User: The target is signal recognition particle subunit SRP72 from Spirurina, identified by orthology and possibly a single domain.

Target sequence: MVVEGGSAAAKQCFVELAKADTSGDYDKALKTANKILRNFPKETLAFKCKLVAQIQLGMFQDALALIKKTPPQHMGYG

Starting antibody Fv, numbered sequentially along each chain: VH: EVQLLESGGGLVQPGGSLRLSCAASGLDFDDYILTWVRQAPGKGLEWVSGILVVISDPYYADSVKGRFTISRDNSKNTLYLQMNSLRAEDTAVYYCAKADIGSNSLQYWGQGTLVTVSS VL: DIQMTQSPSSLSASVGDRVTITCRSSQGISHFLAWYQQKPEKAPQSLIYAASKLQSGVPSRFSGSGSGTDFTLTISNLQPEDFATYYCQQILGILQTFGGGTKVEIK

Predicted structure:
């Protein structure tokens, strides 16, 4: 379940990802996603942002750990 | 035993459409990156499209962006590539492949399906 | 997109030779490079990942090296079954571009 306040904050994370696709600075998006997830641990958009950022940074073991901890229905599937 | 099997290739006129499918057995399609790679006759491998399955996040090569759509069926181990506005240069064998989450390399490949775009 | 430049495009060698194939990326990719072997009319097979790590079942005569932008695949003691085309691929991220390939012909 996505908390409304967390969803609004998580949109910032996708703005950071879009900028990182041009600048190469995925670290900023990752920091933003981590900050959101500290306050809103079940925020689906922030989870997606974190996962993409980790893969783009070559953090594949961290990405694996993230995927393994999350049930499929929690990853934005209906 | 892990198998990937592509289907849906064939002969199509320029401007036409085709939908490719990739069925998996013995392999969990649900957890990482699925990929389409093509190879024009006598040419090298070209990455075409990928999807980060767990979040349904698609990616495309510039040469196909806006014309091709990658997707999968959430209830099945099936990957799709919808190809629209086909051009002669899209003629190729199309492979589906799965990235290994630990290495990020493409460790599982299908046999390929031939798409020929010719008038 | 990261461009991958592979050289040579082809080479001929004898059984027992040491051959070297190079791959250069247009920007730094750390060690996130894979090598694939493809035999005629077959799908590619994973050979090396993380620039230097051999895939399970790959003979030790294959080795990879490099980081950053410059990478090398070396085949020592070339065998008849090594006749194939070899591709590098940058594997940093989700969009994973390939090099142009190197065809190795055995005399």
């Amino acid at each position: 379940m996505v908390v409304e306040g967390g969803s609004a904050a998580a949109k910032q994370c996708f703005v950071e990802l879009a900028k990182a696709d041009t600048s190469g600075d995925y670290d900023k998006a990752l920091k933003t996603a981590n900050k959101i997830l500290r306050n809103f641990p079940k925020e689906t958009l922030a989870f997606k942002c974190k996962l993409v950022a980790q893969i783009q940074l070559g953090m594949f073991q961290d990405a694996l750990a993230l995927i393994k901890k999350t049930p499929p229905q929690h990853m934005g599937y209906g | 035993e892990v198998q990937l099997l592509e289907s849906g290739g064939g002969l199509v006129q320029p401007g036409g459409s085709l939908r490719l499918s990739c069925a998996a057995s013995g392999l969990d399609f649900d957890d990482y990156i699925l990929t389409w790679v093509r190879q024009a006759p006598g040419k090298g491998l070209e990455w075409v499209s990928g999807i980060l399955v767990v979040i349904s996040d698609p990616y495309y090569a510039d040469s196909v962006k806006g014309r091709f759509t990658i997707s999968r069926d959430n209830s099945k181990n099936t990957l799709y590539l919808q190809m629209n506005s086909l051009r002669a240069e899209d003629t190729a064998v199309y492979y589906c492949a799965k990235a290994d989450i630990g290495s990020n390399s493409l460790q599982y490949w299908g046999q390929g399906t031939l798409v020929t775009v010719s008038s | 997109d990261i461009q991958m430049t592979q050289s040579p495009s082809s080479l001929s060698a004898s059984v027992g030779d040491r051959v070297t194939i190079t791959c250069r990326s247009s920007q730094g990719i750390s060690h996130f490079l894979a090598w694939y072997q493809q035999k005629p009319e077959k799908a590619p097979q994973s050979l090396i990942y993380a620039a230097s790590k051999l895939q399970s079942g790959v003979p030790s005569r294959f080795s990879g090296s490099g980081s950053g932008t410059d990478f090398t695949l070396t085949i020592s003691n070339l065998q008849p079954e090594d006749f194939a085309t070899y591709y590098c691929q940058q594997i940093l991220g989700i969009l994973q571009t390939f090099g142009g390939g190197t065809k190795v012909e055995i005399k």

Advisor: Every structure and effect described here comes from a computed prediction of the interface, not from measurement.

User: Would the VH Ile101Val mutant bind the target weaker than the starting sequence, or stronger?

Advisor: Probably neither; the predictions are roughly equal. VH Ile101, in CDR-H3, rests against target Leu64, and valine keeps that contact. Both side chains are branched and hydrophobic, so the extra carbon of isoleucine seems dispensable. The starting design remains the parent sequence, the best so far and the one that receives the next change.

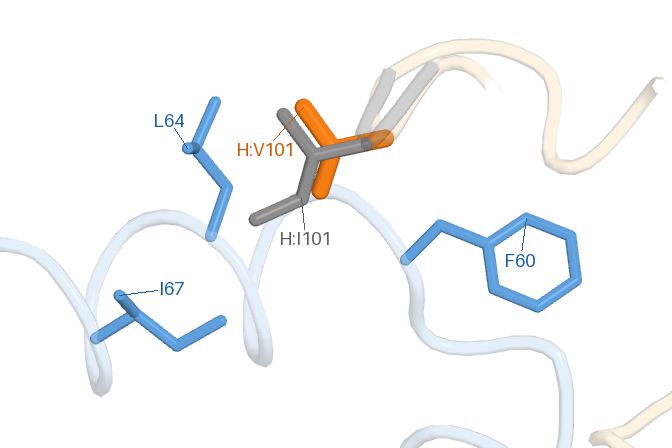
VH Ile101Val near target Phe60, Leu64 and Ile67, with the old side chain gray, the new one orange and target residues blue. These views use one predicted model apiece and draw its polar contacts as dashes; some don't hold up in repeat predictions, and the text doesn't count them.

User: Does binding get worse or better with VH Gly102Ser?

Advisor: Most likely neither, according to the prediction. VH Gly102, also in CDR-H3, only grazes target Phe60 and Gln61, and serine keeps just the light touch on Phe60. A small side chain apparently fits here but adds nothing useful, so the parent sequence keeps glycine.

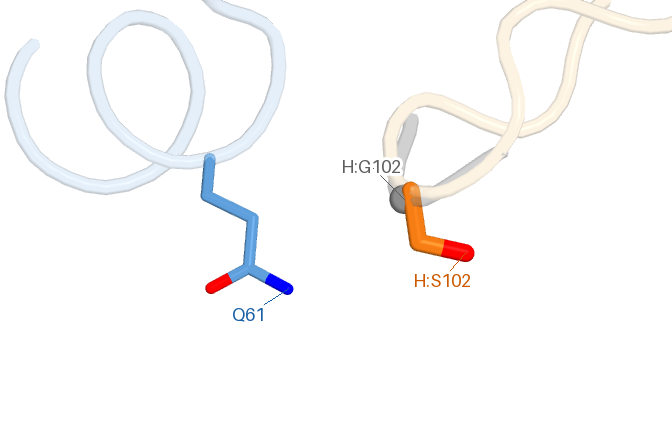
VH Gly102Ser beside target Gln61.

User: Does VH Leu52Phe leave the target bound more firmly than the parent sequence does?

Advisor: No, it is predicted to be bound far less firmly. VH Leu52, in CDR-H2, nestles against target Leu51 and Ile55, a hydrophobic patch on a helix. The mutant cannot be placed reliably on the target, so its contacts are unknown. Phenylalanine is hydrophobic too, which suggests that its larger, rigid ring is the wrong shape for the space. Leucine stays.

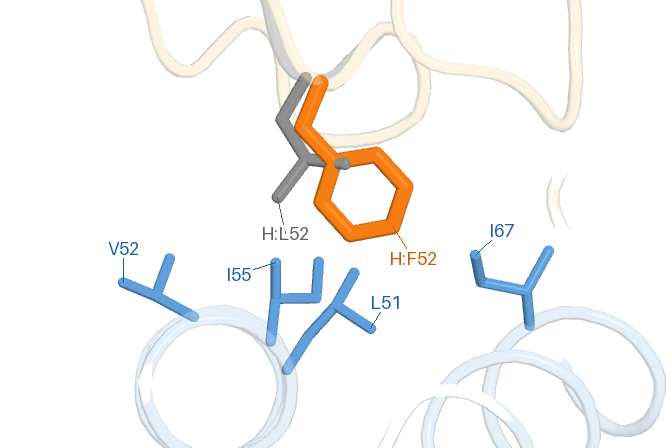
VH Leu52Phe laid onto the parent's pose, near target Leu51, Val52, Ile55 and Ile67.

User: Does VH Ile101Lys/Gly102Ser with VL Leu92Lys render the binder less effective?

Advisor: Yes, it is predicted to bind less effectively. VH Lys101 still lies against target Leu64, while VH Ser102 has no lasting contact. In CDR-L3, VL Leu92 skims target Ile55 through Gly58 and Phe60, whereas lysine settles against Leu57. Elsewhere, VH Ile55 loses target Phe47, and VH Val53 and Arg72 pick up target Tyr77.

The serine is harmless alone, so the lysines are the likelier cause, perhaps because they bring charge to a largely hydrophobic surface. Their effects cannot be separated, and none of the changes is kept.

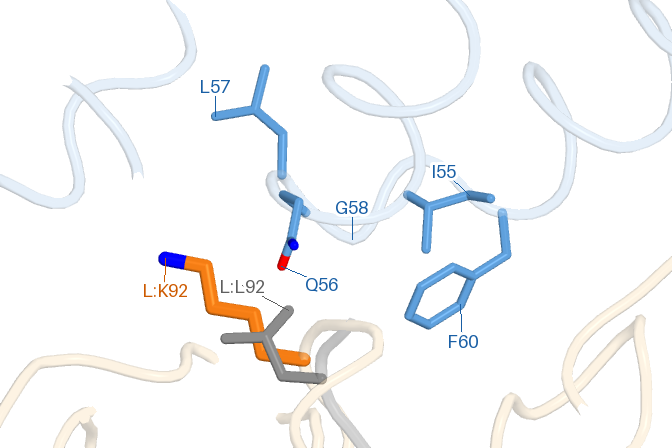
VL Leu92Lys beside target Ile55, Gln56, Leu57, Gly58 and Phe60.

User: Does VH Leu52Asn reduce the affinity for the target?

Advisor: Yes, predicted affinity falls sharply. Leucine's contacts with target Leu51 and Ile55 give way to a complex with no dependable arrangement. Asparagine is close to leucine in size, but its polar amide is a poor partner for those hydrocarbon side chains. Together with the phenylalanine result, this suggests that the position needs both nonpolar character and a suitable shape. The parent sequence is unchanged.

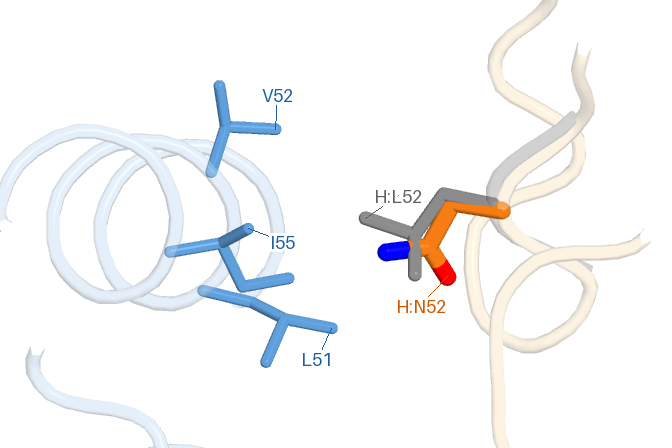
VH Leu52Asn laid onto the parent's pose, near target Leu51, Val52 and Ile55.

User: Say what VH Tyr59Lys/Ile101Leu with VL Gly93Thr does to the interaction.

Advisor: It loosens the modelled interaction greatly. In the parent sequence, VH Tyr59 in CDR-H2 brushes target Val52 and Gln56, and VH Ile101 meets Leu64. VL Gly93 in CDR-L3 lightly touches target Ile55, Gln56 and Phe60. The mutant finds no trustworthy position on the target. Threonine may crowd a spot where glycine lets the backbone come close, but any of the three changes could be responsible, and all are dropped.

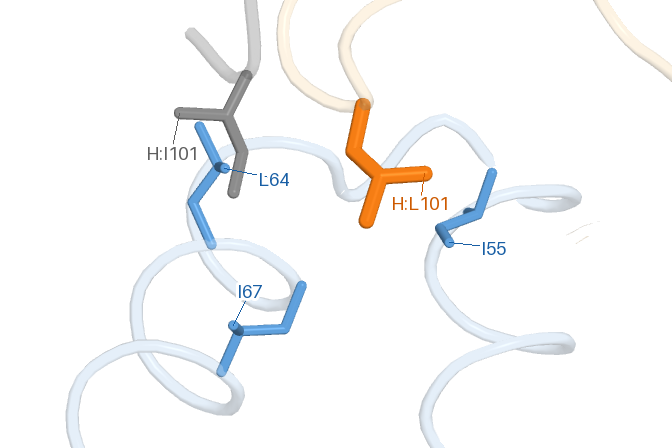
VH Ile101Leu near target Ile55, Leu64 and Ile67.

User: Would VH Ile101Val with VL Phe32His/Leu95Arg bind weaker than the parent sequence, or stronger?

Advisor: Stronger, the prediction suggests. VH Val101 keeps the contact with target Leu64. VL His32, in CDR-L1, lies against target Gly58 and Phe60 just as phenylalanine does, offering a smaller, more polar ring. At VL position 95 in CDR-L3, neither leucine nor arginine holds a contact with the target.

These contacts do not explain the gain. Valine alone makes little difference, so one or both VL changes probably matter, possibly in combination with it. All three are carried forward as the new parent sequence.

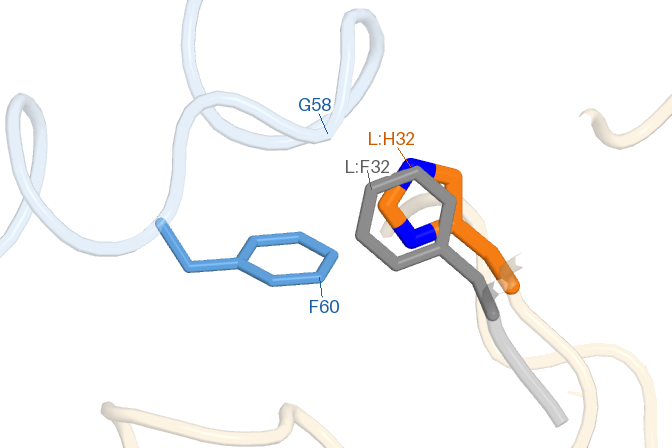
VL Phe32His beside target Gly58 and Phe60.

User: Does binding get worse or better with VH Asp31Trp/Val54Trp and VL Gly93Ile?

Advisor: Much worse, by the prediction. VH Asp31 in CDR-H1 just reaches target Ile67, VH Val54 in CDR-H2 presses against Ile67 and Met75, and VL Gly93 skims Ile55, Gln56 and Phe60. With the changes, no binding arrangement emerges clearly. Each adds considerable bulk, so crowding is plausible, though its source is unresolved. The parent sequence stands.

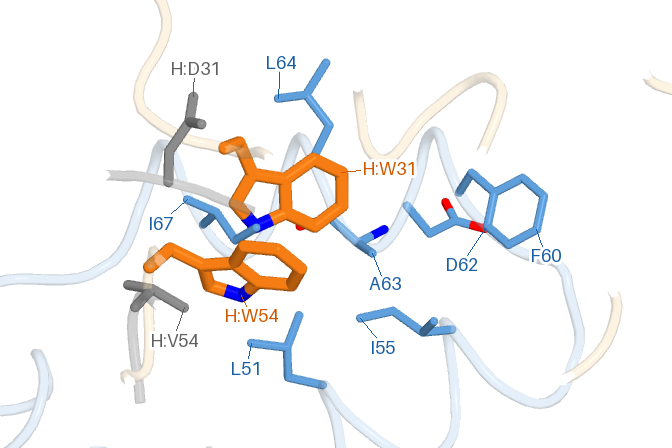
VH Val54Trp and Asp31Trp laid onto the parent's pose, with nearby target residues including Leu51, Ile55, Leu64 and Ile67.

User: Does VL His31Asn leave the target bound more firmly?

Advisor: No, just about as firmly in the prediction. This CDR-L1 position neighbors VL His32, but neither histidine nor asparagine here engages the target consistently. Exchanging polar side chains outside the contact surface would be expected to matter little, and histidine is retained.

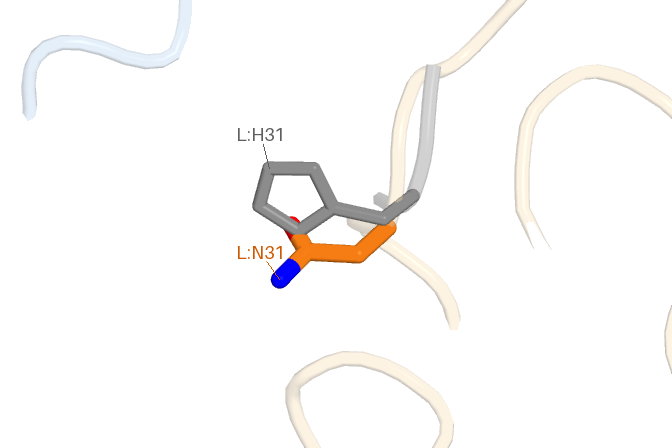
VL His31Asn, with no target residue close enough to be drawn.

User: Does VL Ile94Ala make the binder less effective?

Advisor: Yes, its predicted binding is weaker. VL Ile94, in CDR-L3, sits snugly against target Ile55, whereas alanine only grazes Ile55 and Gln56. A methyl group probably leaves too much of that hydrophobic surface uncovered. Since this change is made alone, it is direct support for keeping isoleucine, as the parent sequence does.

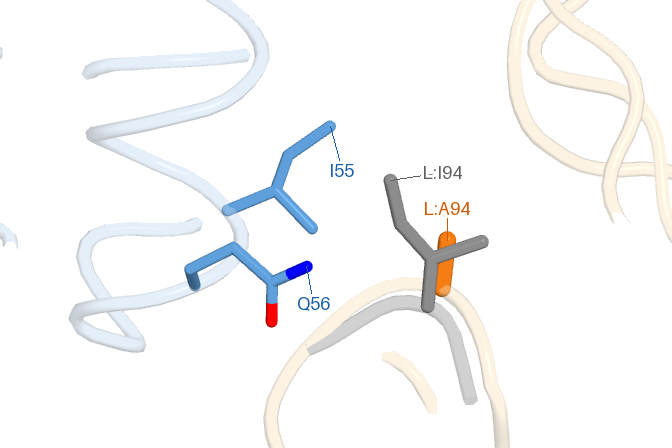
VL Ile94Ala beside target Ile55 and Gln56.

User: Does VH Asp31His/Tyr59Asp with VL Gly93Arg reduce affinity?

Advisor: Yes, computed affinity drops steeply. The original residues make only light contacts: VH Asp31 with target Ile67, VH Tyr59 with Val52, and VL Gly93 with Ile55, Gln56 and Phe60. Even so, the mutant's placement becomes uncertain. Aspartate could put charge near a hydrophobic residue, and arginine could need more room than glycine's site offers, but neither idea is tested alone. The changes are discarded.

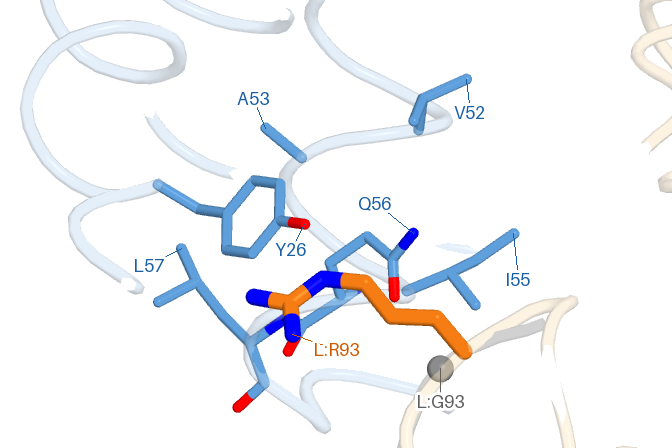
VL Gly93Arg laid onto the parent's pose, with nearby target residues including Tyr26, Val52, Ile55 and Gln56.

User: What does VH Val54His/Tyr59Ser/Asn104Ile do to the interaction?

Advisor: It is predicted to loosen it severely. In the parent sequence, VH Val54 contacts target Ile67 and Met75, VH Tyr59 brushes Val52, and VH Asn104 in CDR-H3 leans on Phe60. The mutant has no reliable bound structure to compare. Histidine may suit the hydrophobic neighbors less well than valine, while the other changes remove an aromatic ring and an amide. The loss belongs to the set as a whole, which is not kept.

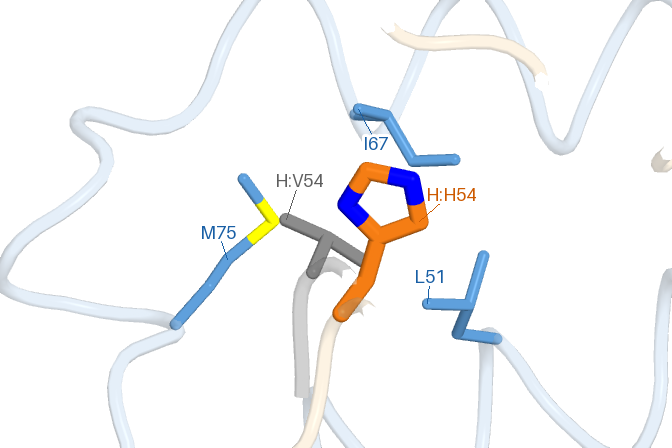
VH Val54His near target Leu51, Ile67 and Met75.

User: Would VH Gly102Thr/Asn104Ala with VL Gly93Met bind weaker or stronger?

Advisor: Far weaker, in the prediction. VH Gly102 ordinarily skims target Phe60 and Gln61, VH Asn104 rests on Phe60, and VL Gly93 lies by Ile55, Gln56 and Phe60. The mutant does not settle convincingly on the target. Serine is tolerated at VH 102, so glycine is not essential there, though branched threonine may be harder to fit. Every mutant so far that replaces VL Gly93 fares much worse, which makes that change suspect, but it always has companions. The parent sequence stays.

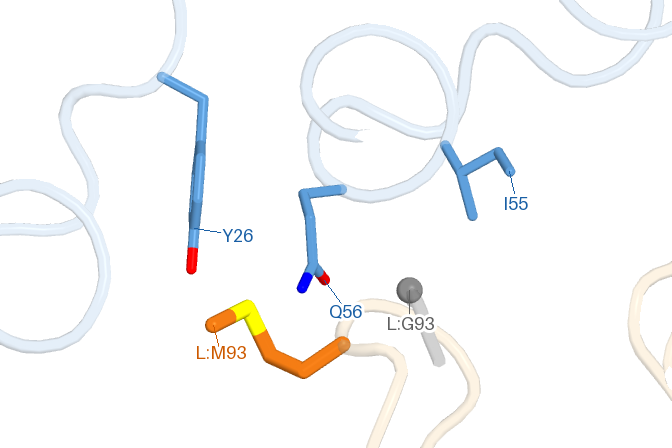
VL Gly93Met laid onto the parent's pose, near target Tyr26, Ile55 and Gln56.

User: Does binding get worse or better with VH Ser105Tyr?

Advisor: Much better, according to the prediction. Neither serine nor tyrosine at this CDR-H3 position keeps a contact with the target, but VH Asp31 now rests properly against target Ile67. The ring may support the loops or adjust how they meet the target, an indirect effect that the contacts alone cannot establish. Tyr105 joins the parent sequence.

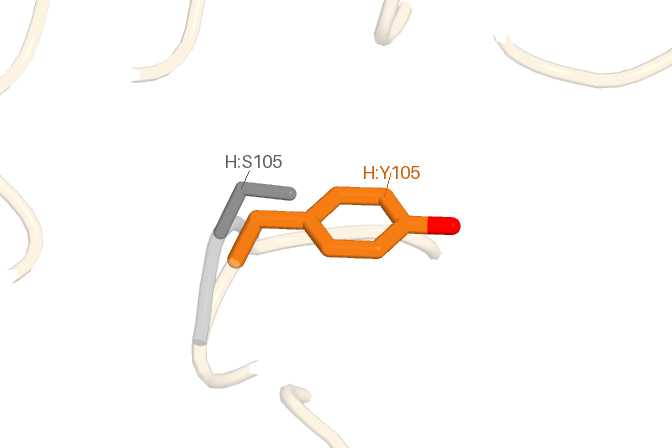
VH Ser105Tyr, with no target residue close enough to be drawn.

User: Does VH Asp31Glu leave the target bound more firmly than this parent sequence does?

Advisor: No, the modelled binding is about as firm. VH Asp31 lies against target Leu64 and Ile67, while the longer glutamate keeps Leu64 and trades Ile67 for Lys68. An acid near lysine might seem attractive, but the exchange brings no evident net benefit. Aspartate stays.

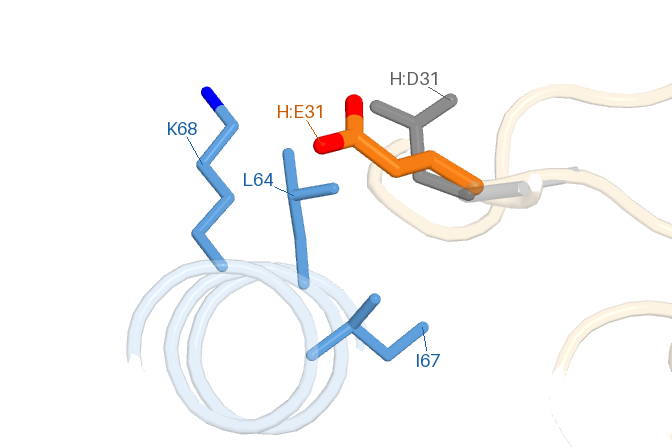
VH Asp31Glu beside target Leu64, Ile67 and Lys68.

User: Which design is best overall, and what does this target want from a binder?

Advisor: The best carries VH Ile101Val/Ser105Tyr and VL Phe32His/Leu95Arg. It is predicted to bind far better than the start, with moderate confidence in the modelled interface.

Final sequence: VH: EVQLLESGGGLVQPGGSLRLSCAASGLDFDDYILTWVRQAPGKGLEWVSGILVVISDPYYADSVKGRFTISRDNSKNTLYLQMNSLRAEDTAVYYCAKADVGSNYLQYWGQGTLVTVSS VL: DIQMTQSPSSLSASVGDRVTITCRSSQGISHHLAWYQQKPEKAPQSLIYAASKLQSGVPSRFSGSGSGTDFTLTISNLQPEDFATYYCQQILGIRQTFGGGTKVEIK

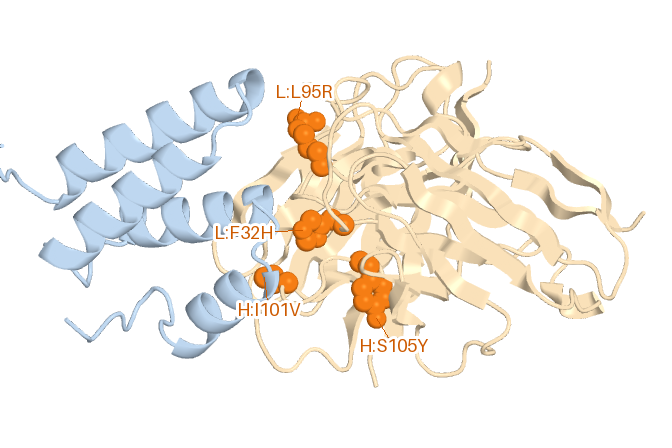
The whole final complex, with the target pale blue, the binder pale orange and side chains that differ from the start as orange spheres.

The predictions favor aliphatic side chains against the target's hydrophobic helical surface. Target Ile55 is central, meeting VH Leu52, VH Val101 and VL Ile94. VH Leu52 also covers target Leu51, while target Ile67 meets VH Val54, Val101 and Asp31. VH position 31 accepts either acidic residue. Around this core, VH Ile55 contacts target Lys48, VL Leu92 contacts Leu57, and VL His32 and VH Asn104 lie against Phe60.

The modelled hydrogen bonds rely on the binder's backbone: VH Gly102 bonds to target Gln61, VL Gly93 to the backbone of target Ile55, and VL Ile94 to Gln56. That close approach argues for a small residue at VH 102 and glycine at VL 93. Away from direct contact, the predictions favor tyrosine at VH 105, while VL Arg95 is supported only as part of its combination.

The clearest things to avoid are phenylalanine or asparagine at VH 52 and trimming VL Ile94 to alanine. Lysines at VH 101 and VL 92, and replacements of VH Val54, Tyr59 or Asn104 or of VL Gly93, are also disfavored by the predictions, though only in mutants with several changes.